Mutating an antibody Fv against YedW

The target was the probable transcriptional regulatory protein YedW.

Target sequence: MIVIKTRQPDPELEQKIRMLLEREHIEAEQISIDSWEKLVLPGLTLDGMTHEVSCNGRKVSLTRLEFDLLLMLASHEGQIFSKEELFRAVWGQNCDDTLKVVANTVSNLRKKLAGCGSLIRTTHGGYAFVSQKENDPA

Starting Fv, with each chain numbered sequentially: VH: QVQLQESGPGLVKPSETLSLTCTVSGFRMIFSFLHWVRQAPGKGLEWLGVIYLFPRYEYNTPFTSRLTISVDTSKNQFSLKLSSVTAADTAVYYCARLEGGSSFHWGQGTLVTVSS VL: EIVLTQSPDFQSVTPKEKVTITCRASQSVGSKLHWYQQKPDQSPKLLIKHASTLASGIPSRFSGSGSGTDFTLTINSLEAEDAATYYCQQGSFFTATFGQGTKLEIK

A model of the two together, with the target as the first chain:
Amino acid sequence: MIVIKTRQPDPELEQKIRMLLEREHIEAEQISIDSWEKLVLPGLTLDGMTHEVSCNGRKVSLTRLEFDLLLMLASHEGQIFSKEELFRAVWGQNCDDTLKVVANTVSNLRKKLAGCGSLIRTTHGGYAFVSQKENDPA
Amino acid sequence: QVQLQESGPGLVKPSETLSLTCTVSGFRMIFSFLHWVRQAPGKGLEWLGVIYLFPRYEYNTPFTSRLTISVDTSKNQFSLKLSSVTAADTAVYYCARLEGGSSFHWGQGTLVTVSS
Amino acid sequence: EIVLTQSPDFQSVTPKEKVTITCRASQSVGSKLHWYQQKPDQSPKLLIKHASTLASGIPSRFSGSGSGTDFTLTINSLEAEDAATYYCQQGSFFTATFGQGTKLEIK
Repeated sequence: MIVIKTRQPDPELEQKIRMLLEREHIEAEQISIDSWEKLVLPGLTLDGMTHEVSCNGRKVSLTRLEFDLLLMLASHEGQIFSKEELFRAVWGQNCDDTLKVVANTVSNLRKKLAGCGSLIRTTHGGYAFVSQKENDPA
Repeated sequence: QVQLQESGPGLVKPSETLSLTCTVSGFRMIFSFLHWVRQAPGKGLEWLGVIYLFPRYEYNTPFTSRLTISVDTSKNQFSLKLSSVTAADTAVYYCARLEGGSSFHWGQGTLVTVSS
Repeated sequence: EIVLTQSPDFQSVTPKEKVTITCRASQSVGSKLHWYQQKPDQSPKLLIKHASTLASGIPSRFSGSGSGTDFTLTINSLEAEDAATYYCQQGSFFTATFGQGTKLEIK
């Protein structure tokens, strides 16, 4: 067992380590100690450090891509993101896949979110997150 | 209020690394698109890159091999490192935040001169 | 890769005249186009967001129009303080692209 500890979070180093482990096909578990980076919305909570999601008090299990997609949308309430924008942001620079993966991931995400799934809106031009309690986008 | 302030050395020698820090207040960085933009004297605005969904990033194509953008949420700071600089990298450097998908909130800018 | 081309690059204009600046995108950006004013030694200042929405605190002599690929910034009855460089910026991919700029001089 190898444990790497730093005096403070270093996201650049963490990414380099993660990319190395993935390239070498090494399975590893990442454990978050503390997180103050939570997005708290009416009925929906996302923890950016632990990747935990709660909808109306119910814990929701998401894949990393589903979580990143939800975080992208929910942290920019009212902003319309095209499929191309979401693909580029969440899947990165890998351009070999089709944009169908975005729609499929949104569909799966909505199903897993259940009652919170309707907060992800399909619009002309893409997808947006809209809170039901607040109608004033920033 | 949203505020961004650039800081760092005003003079960097050629072939060395340009390093700047943006100190922010009035918003939570983890939920923001945090940008660096520069402007050479007498020239237009040039987008350098963005960091978001930490540690995700995008760099403008000419800078992909030289540019690193990083964040320290505990200090409310994000940083720019540009390696192997030349006189062509002399510019005013701005940090900026893209808010709500509309427009940038800009820092004041800091001039960095690359000279022997 | 979206390229924004402004026209003209430079214009000298008499006070109180109407000025039109154009921005052409290499592909459609819908209405995700913004206009900035920049005076010497200052950071850019937002004038128009989303093609036509006047930013807070901006005088009504400024207006914007267009969608898709062709956009226009209009300044009615120029004032001396409007001498500046003007940039269009697109925000279609949470990244940024700027036009090359249009410098306005008064006189």

All structures and outcomes described here were computed predictions, plausible but never checked by measurement.

Design 1. The variant with heavy G101L and light F93K was predicted to bind more weakly than its parent, the starting Fv. Heavy Leu101 lay against target Gln79 and Phe81 but lacked the glycine's backbone hydrogen bond to Gln79. Light Phe93 had rested on target Glu84 and Glu85, whereas the lysine found no lasting partner, and the pose shifted. Either loss could have been responsible, and neither mutation was kept.

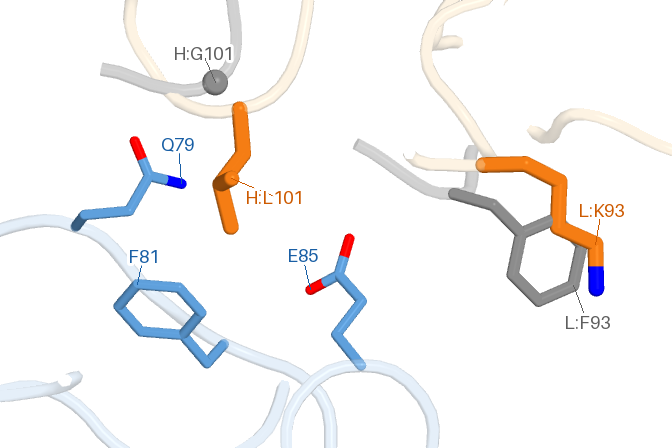
Light F93K and heavy G101L near target Gln79, Phe81 and Glu85, with the parent overlaid on the new pose, old side chains in gray, new ones in orange and target residues in blue. Only one of the repeated predictions is pictured each time, with dashes for its possible hydrogen bonds; a bond that most other predictions lack is treated as absent in the text.

Design 2. Following heavy Y52W, the target was expected to be bound better than by the parent. The tyrosine had simply leaned on Ala89, in a target helix. In a shifted pose, tryptophan kept that contact and also hydrogen-bonded to the alanine's backbone. Its indole offers both a broad face and an NH donor, which probably explained the gain. This became the parent.

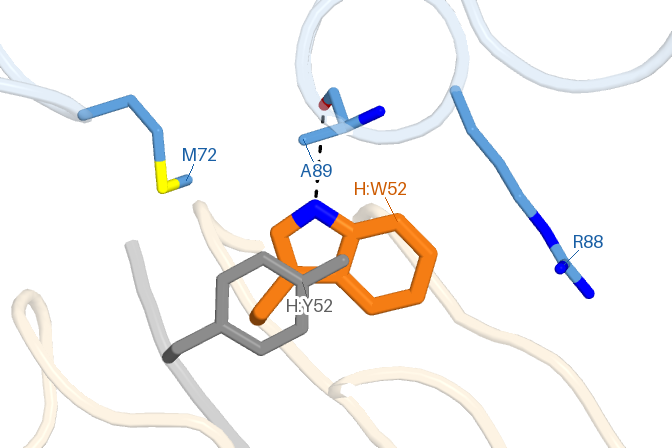
Heavy Y52W with target Met72, Arg88 and Ala89.

Design 3. For this binder, heavy W52L hindered predicted binding. Leucine gave up both the packing and the hydrogen bond at target Ala89 and touched target Met72 instead. The pose moved and new contacts appeared, including a salt bridge from heavy Arg28 to target Glu37, but they apparently could not replace the indole. Heavy Trp52 stayed.

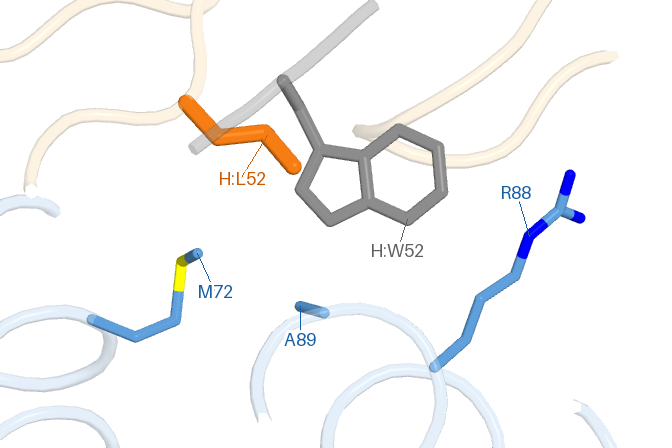
Heavy W52L with target Met72, Arg88 and Ala89.

Design 4. The heavy F33Y variant was predicted to bind far more weakly than the parent and was dropped. Both rings sat against target Met72, so the contacts did not explain the difference. One possibility was that the added hydroxyl was costly to bury beside a nonpolar side chain.

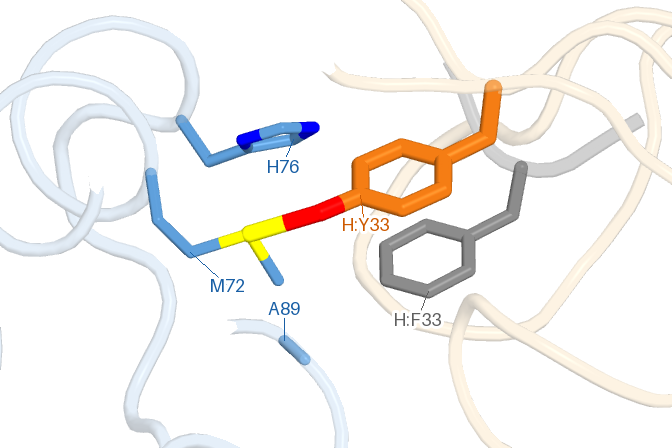
Heavy F33Y with target Met72, His76 and Ala89.

Design 5. Following heavy R28D and light F93H, modelled binding was far worse than the parent's. Heavy Arg28 had hydrogen-bonded to the backbone of target Lys38, and light Phe93 had covered target Gln79, Phe81 and Glu85. The variant could not be placed reliably, leaving its contacts unknown. An aspartate side chain cannot donate that hydrogen bond, and histidine is more polar than phenylalanine, so either might have hurt. Both were discarded.

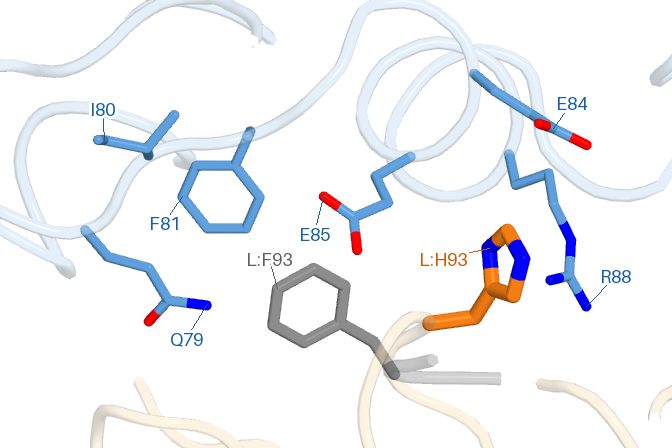
Light F93H with target Gln79, Phe81, Glu84 and Glu85.

Design 6. In this Fv, heavy W52I was computed to hinder binding. Isoleucine still touched target Ala89 but could not hydrogen-bond to it, and in the shifted pose heavy Arg56 lost its salt bridge to target Asp68. Tyrosine, leucine and isoleucine had all lacked the bond to Ala89 and fallen short of tryptophan, suggesting that packing alone was not enough. The parent was retained.

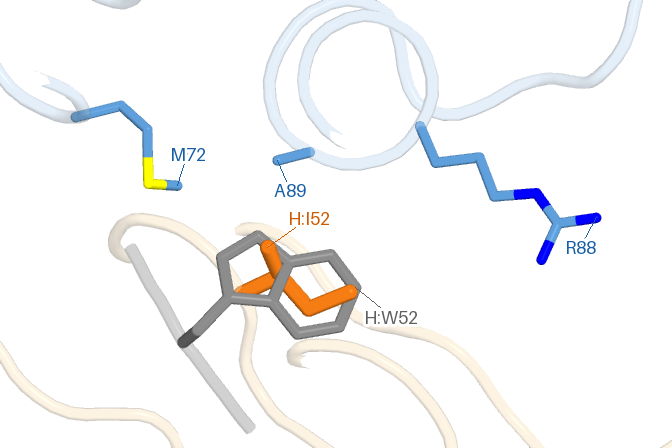
Heavy W52I with target Met72, Arg88 and Ala89.

Design 7. The variant with heavy R28K and light F94I was expected to bind about on par with the parent. Heavy Lys28 preserved the hydrogen bond to the backbone of target Lys38 and also lay against Trp36. Light Ile94 held on to target Arg88 and Ala89 but not Glu85, while heavy Arg56 stopped packing against target Val90. Keeping each side chain's general character seemed sufficient, but neither mutation was carried forward.

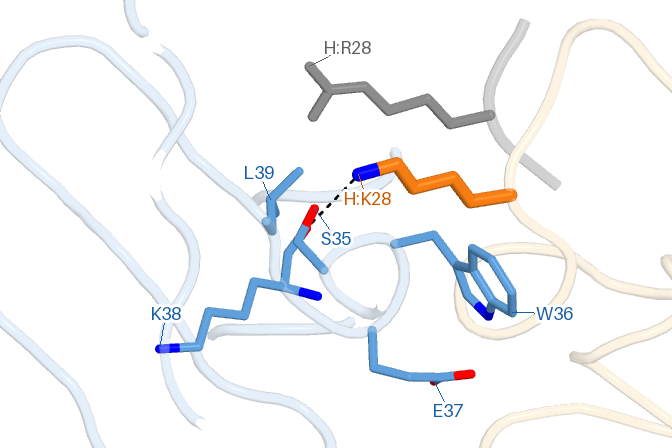
Heavy R28K with target Trp36, Glu37 and Lys38.

Design 8. Following heavy R28K and heavy Y57Q, the target was predicted to be bound about as well as by the parent. Heavy Lys28 hydrogen-bonded to the target backbone at Ser35 as well as Lys38, again suggesting that either long, basic donor could serve. Heavy position 57 made no persistent contact before or after. The parent remained unchanged.

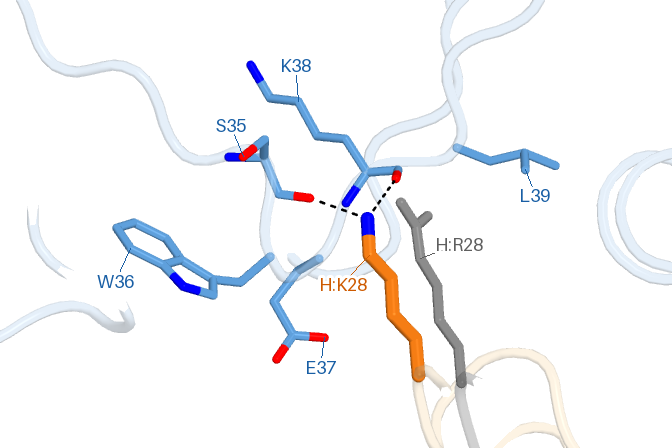
Heavy R28K with target Ser35, Trp36 and Lys38.

Design 9. For this binder, light K32H with light F94R hindered modelled binding. Light Lys32 had formed a salt bridge with target Glu85, which the mostly neutral histidine only touched. Light Arg94 lay on target Ala89 and Gly92, having left the phenylalanine's other partners, Glu85 and Arg88, and the Fv took a different pose. The lost ion pair or repulsion from target Arg88 could have contributed. Neither mutation was kept.

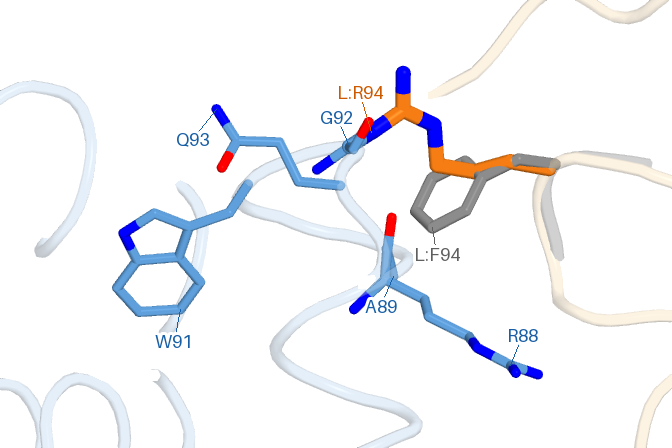
Light F94R with target Arg88, Ala89 and Gly92, the parent overlaid on the new pose.

Design 10. The variant with heavy R56I and light F94E showed weaker predicted binding than the parent and was set aside. Heavy Arg56 had paired with target Asp68 and hydrogen-bonded to the backbone of Ala89 and Val90, whereas isoleucine only grazed target Gly92. Light Glu94 gained a salt bridge to target Arg88, but the pose shifted and heavy Trp52 came off Ala89. The new ion pair apparently did not cover those losses.

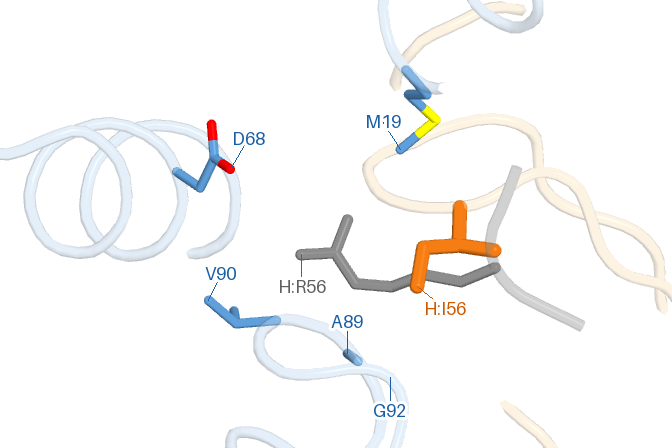
Heavy R56I with target Asp68, Ala89, Val90 and Gly92.

Design 11. Following heavy I30F and heavy L53F, the target was expected to be bound better than by the parent. Heavy position 30 left target Glu37 and only brushed Trp36 and Leu71. Heavy Phe53 sat on target Leu71 and Met72, as the leucine had. The pose shifted, and heavy Arg56 lost its packing against target Val90. Larger rings may have covered the hydrophobic helix face better, though the contacts did not establish this or single out either mutation. Both entered the parent.

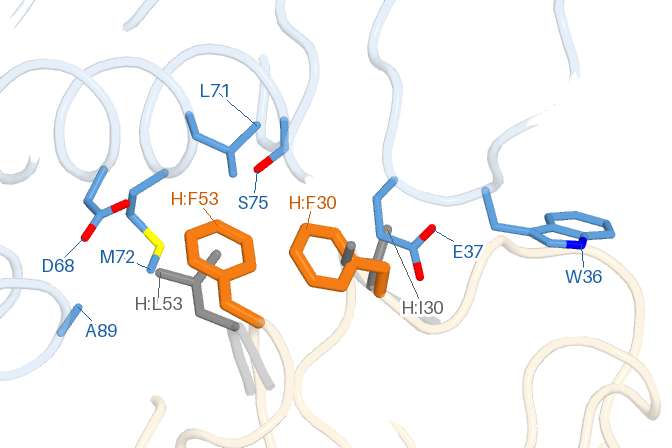
Heavy L53F and I30F with target Trp36, Glu37, Leu71 and Met72.

Design 12. In this Fv, heavy F31D with heavy P55R greatly helped predicted binding. Heavy Phe31 had touched target Ser75 and made a backbone hydrogen bond to His76, while the aspartate lay against target Leu71 and Ser75. Heavy Arg55 replaced a proline with no stable contact and sat near target Arg64, a normally unfavorable pairing. As the pose shifted, heavy Phe30 settled onto target Lys38 and Leu39, and heavy Arg28 onto Leu39, although light Phe93 and Phe94 left target Glu85. The mutated residues' own contacts hardly explained the gain, which may have come from closer seating on the target strand. The pair was carried forward.

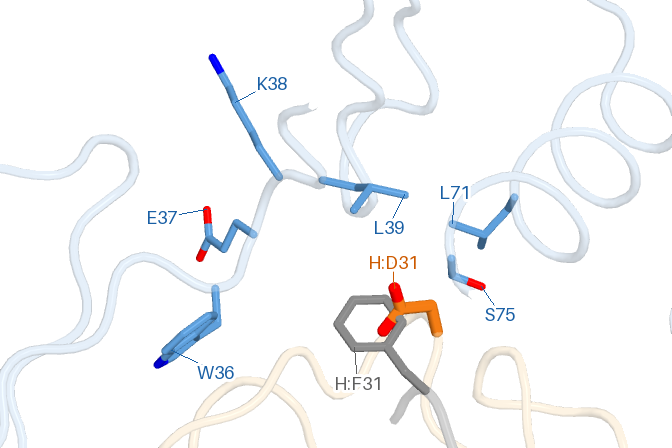
Heavy F31D with target Lys38, Leu39, Leu71 and Ser75.

Design 13. The heavy R56W variant was computed to bind far more weakly than the new parent. Tryptophan lost the arginine's salt bridge to target Asp68 and its hold on Val90. It instead packed against and hydrogen-bonded to target Ala89, while heavy Trp52 lost those same interactions in the shifted pose. The mutation seemed to sacrifice a charged anchor for a role already filled, and heavy Arg56 stayed.

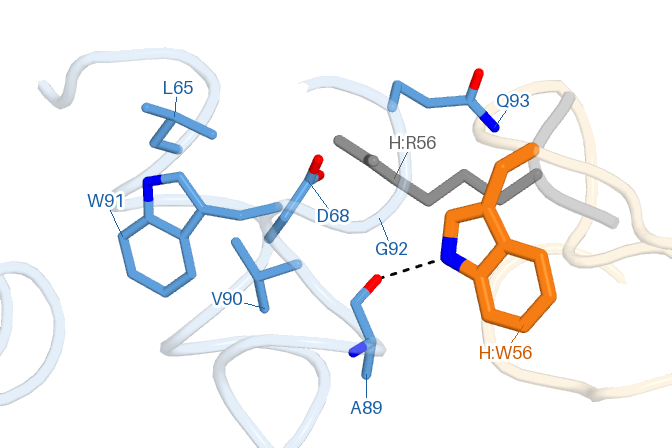
Heavy R56W with target Asp68, Ala89 and Val90.

Design 14. Following heavy G26V and heavy F33M, modelled binding was worse than the parent's. Heavy Val26 lost the glycine's faint contact with target Trp36. Heavy Met33 merely skimmed target Met72 and His76, where phenylalanine had packed against Met72, and heavy framework residue Thr73 left target Met49. A flexible chain may have fitted less well than the ring, but replacing glycine could also have strained the loop. Both mutations were dropped.

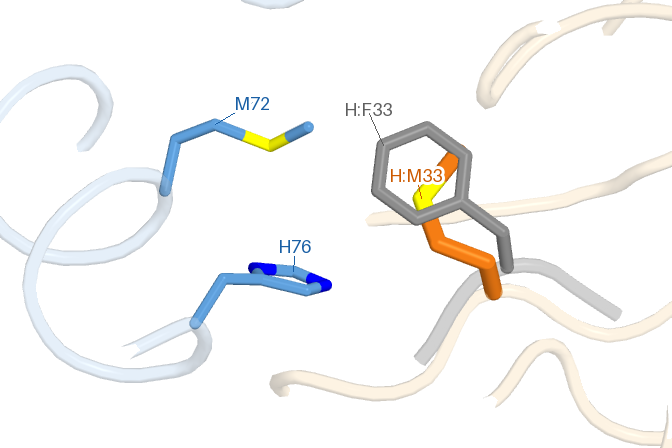
Heavy F33M with target Met72 and His76.

Design 15. For this binder, heavy R56L with heavy E58R was predicted to hinder binding severely. No dependable pose emerged. In the parent, heavy Arg56 and Glu58 had formed salt bridges with target Asp68 and Arg88, respectively. Removing one charge and reversing the other probably destroyed that complementarity, and the parent was kept.

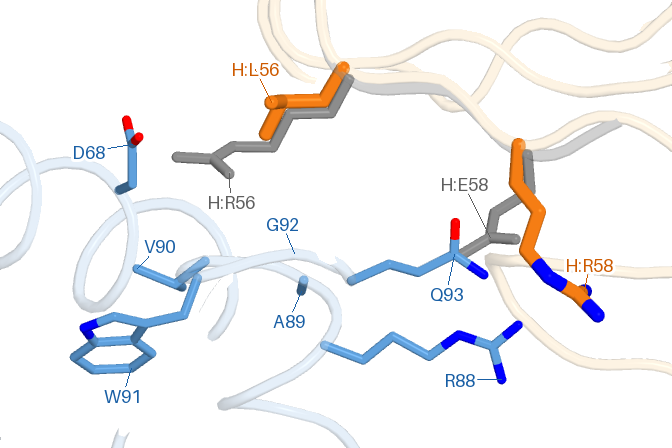
Heavy R56L and E58R with target Asp68, Arg88 and Val90, the variant overlaid on the parent's pose.

The best overall was design 12, which carried heavy I30F, F31D, Y52W, L53F and P55R with an unchanged light chain. It was predicted to bind far better than the starting Fv, with a confidently modelled interface.

Final sequence: VH: QVQLQESGPGLVKPSETLSLTCTVSGFRMFDSFLHWVRQAPGKGLEWLGVIWFFRRYEYNTPFTSRLTISVDTSKNQFSLKLSSVTAADTAVYYCARLEGGSSFHWGQGTLVTVSS VL: EIVLTQSPDFQSVTPKEKVTITCRASQSVGSKLHWYQQKPDQSPKLLIKHASTLASGIPSRFSGSGSGTDFTLTINSLEAEDAATYYCQQGSFFTATFGQGTKLEIK

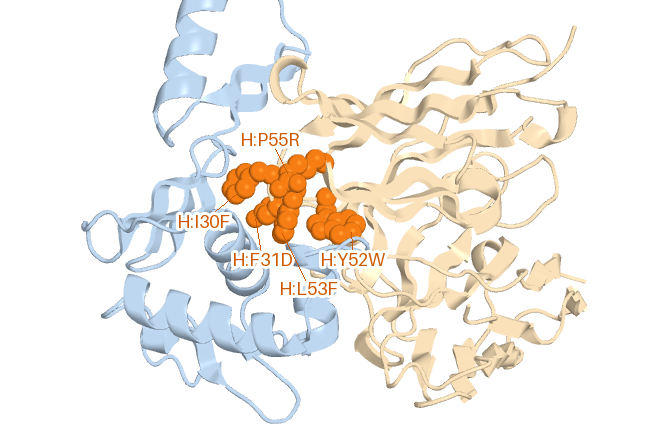
The whole final complex, with the target in pale blue, the binder in pale orange and side chains differing from the start as orange spheres.

Taken together, the predictions favored aromatic packing across the target's helices. Heavy position 52 did best as tryptophan, which both covered target Ala89 and hydrogen-bonded to its backbone. Phenylalanine suited heavy 33 and 53 around target Leu71 and Met72, heavy 30 on the target's Lys38 and Leu39 strand, and light 93 beside target Gln79 and Phe81. Light 94 fared best with a hydrophobic side chain over target Arg88 and Ala89. Heavy Phe30 with Phe53, and heavy Asp31 with Arg55, were supported only as pairs.

The predictions also favored matched charges: heavy Arg56 with target Asp68, heavy Glu58 with target Arg88, and light Lys32 with target Glu85. Heavy 28 accepted arginine or lysine. The clearest things to avoid were leucine or isoleucine at heavy 52, tyrosine at heavy 33 and tryptophan at heavy 56. Designs that removed the other salt bridges, made heavy 28 acidic or put polar residues at light 93 or 94 were also disfavored, though each of those changes came with a second mutation.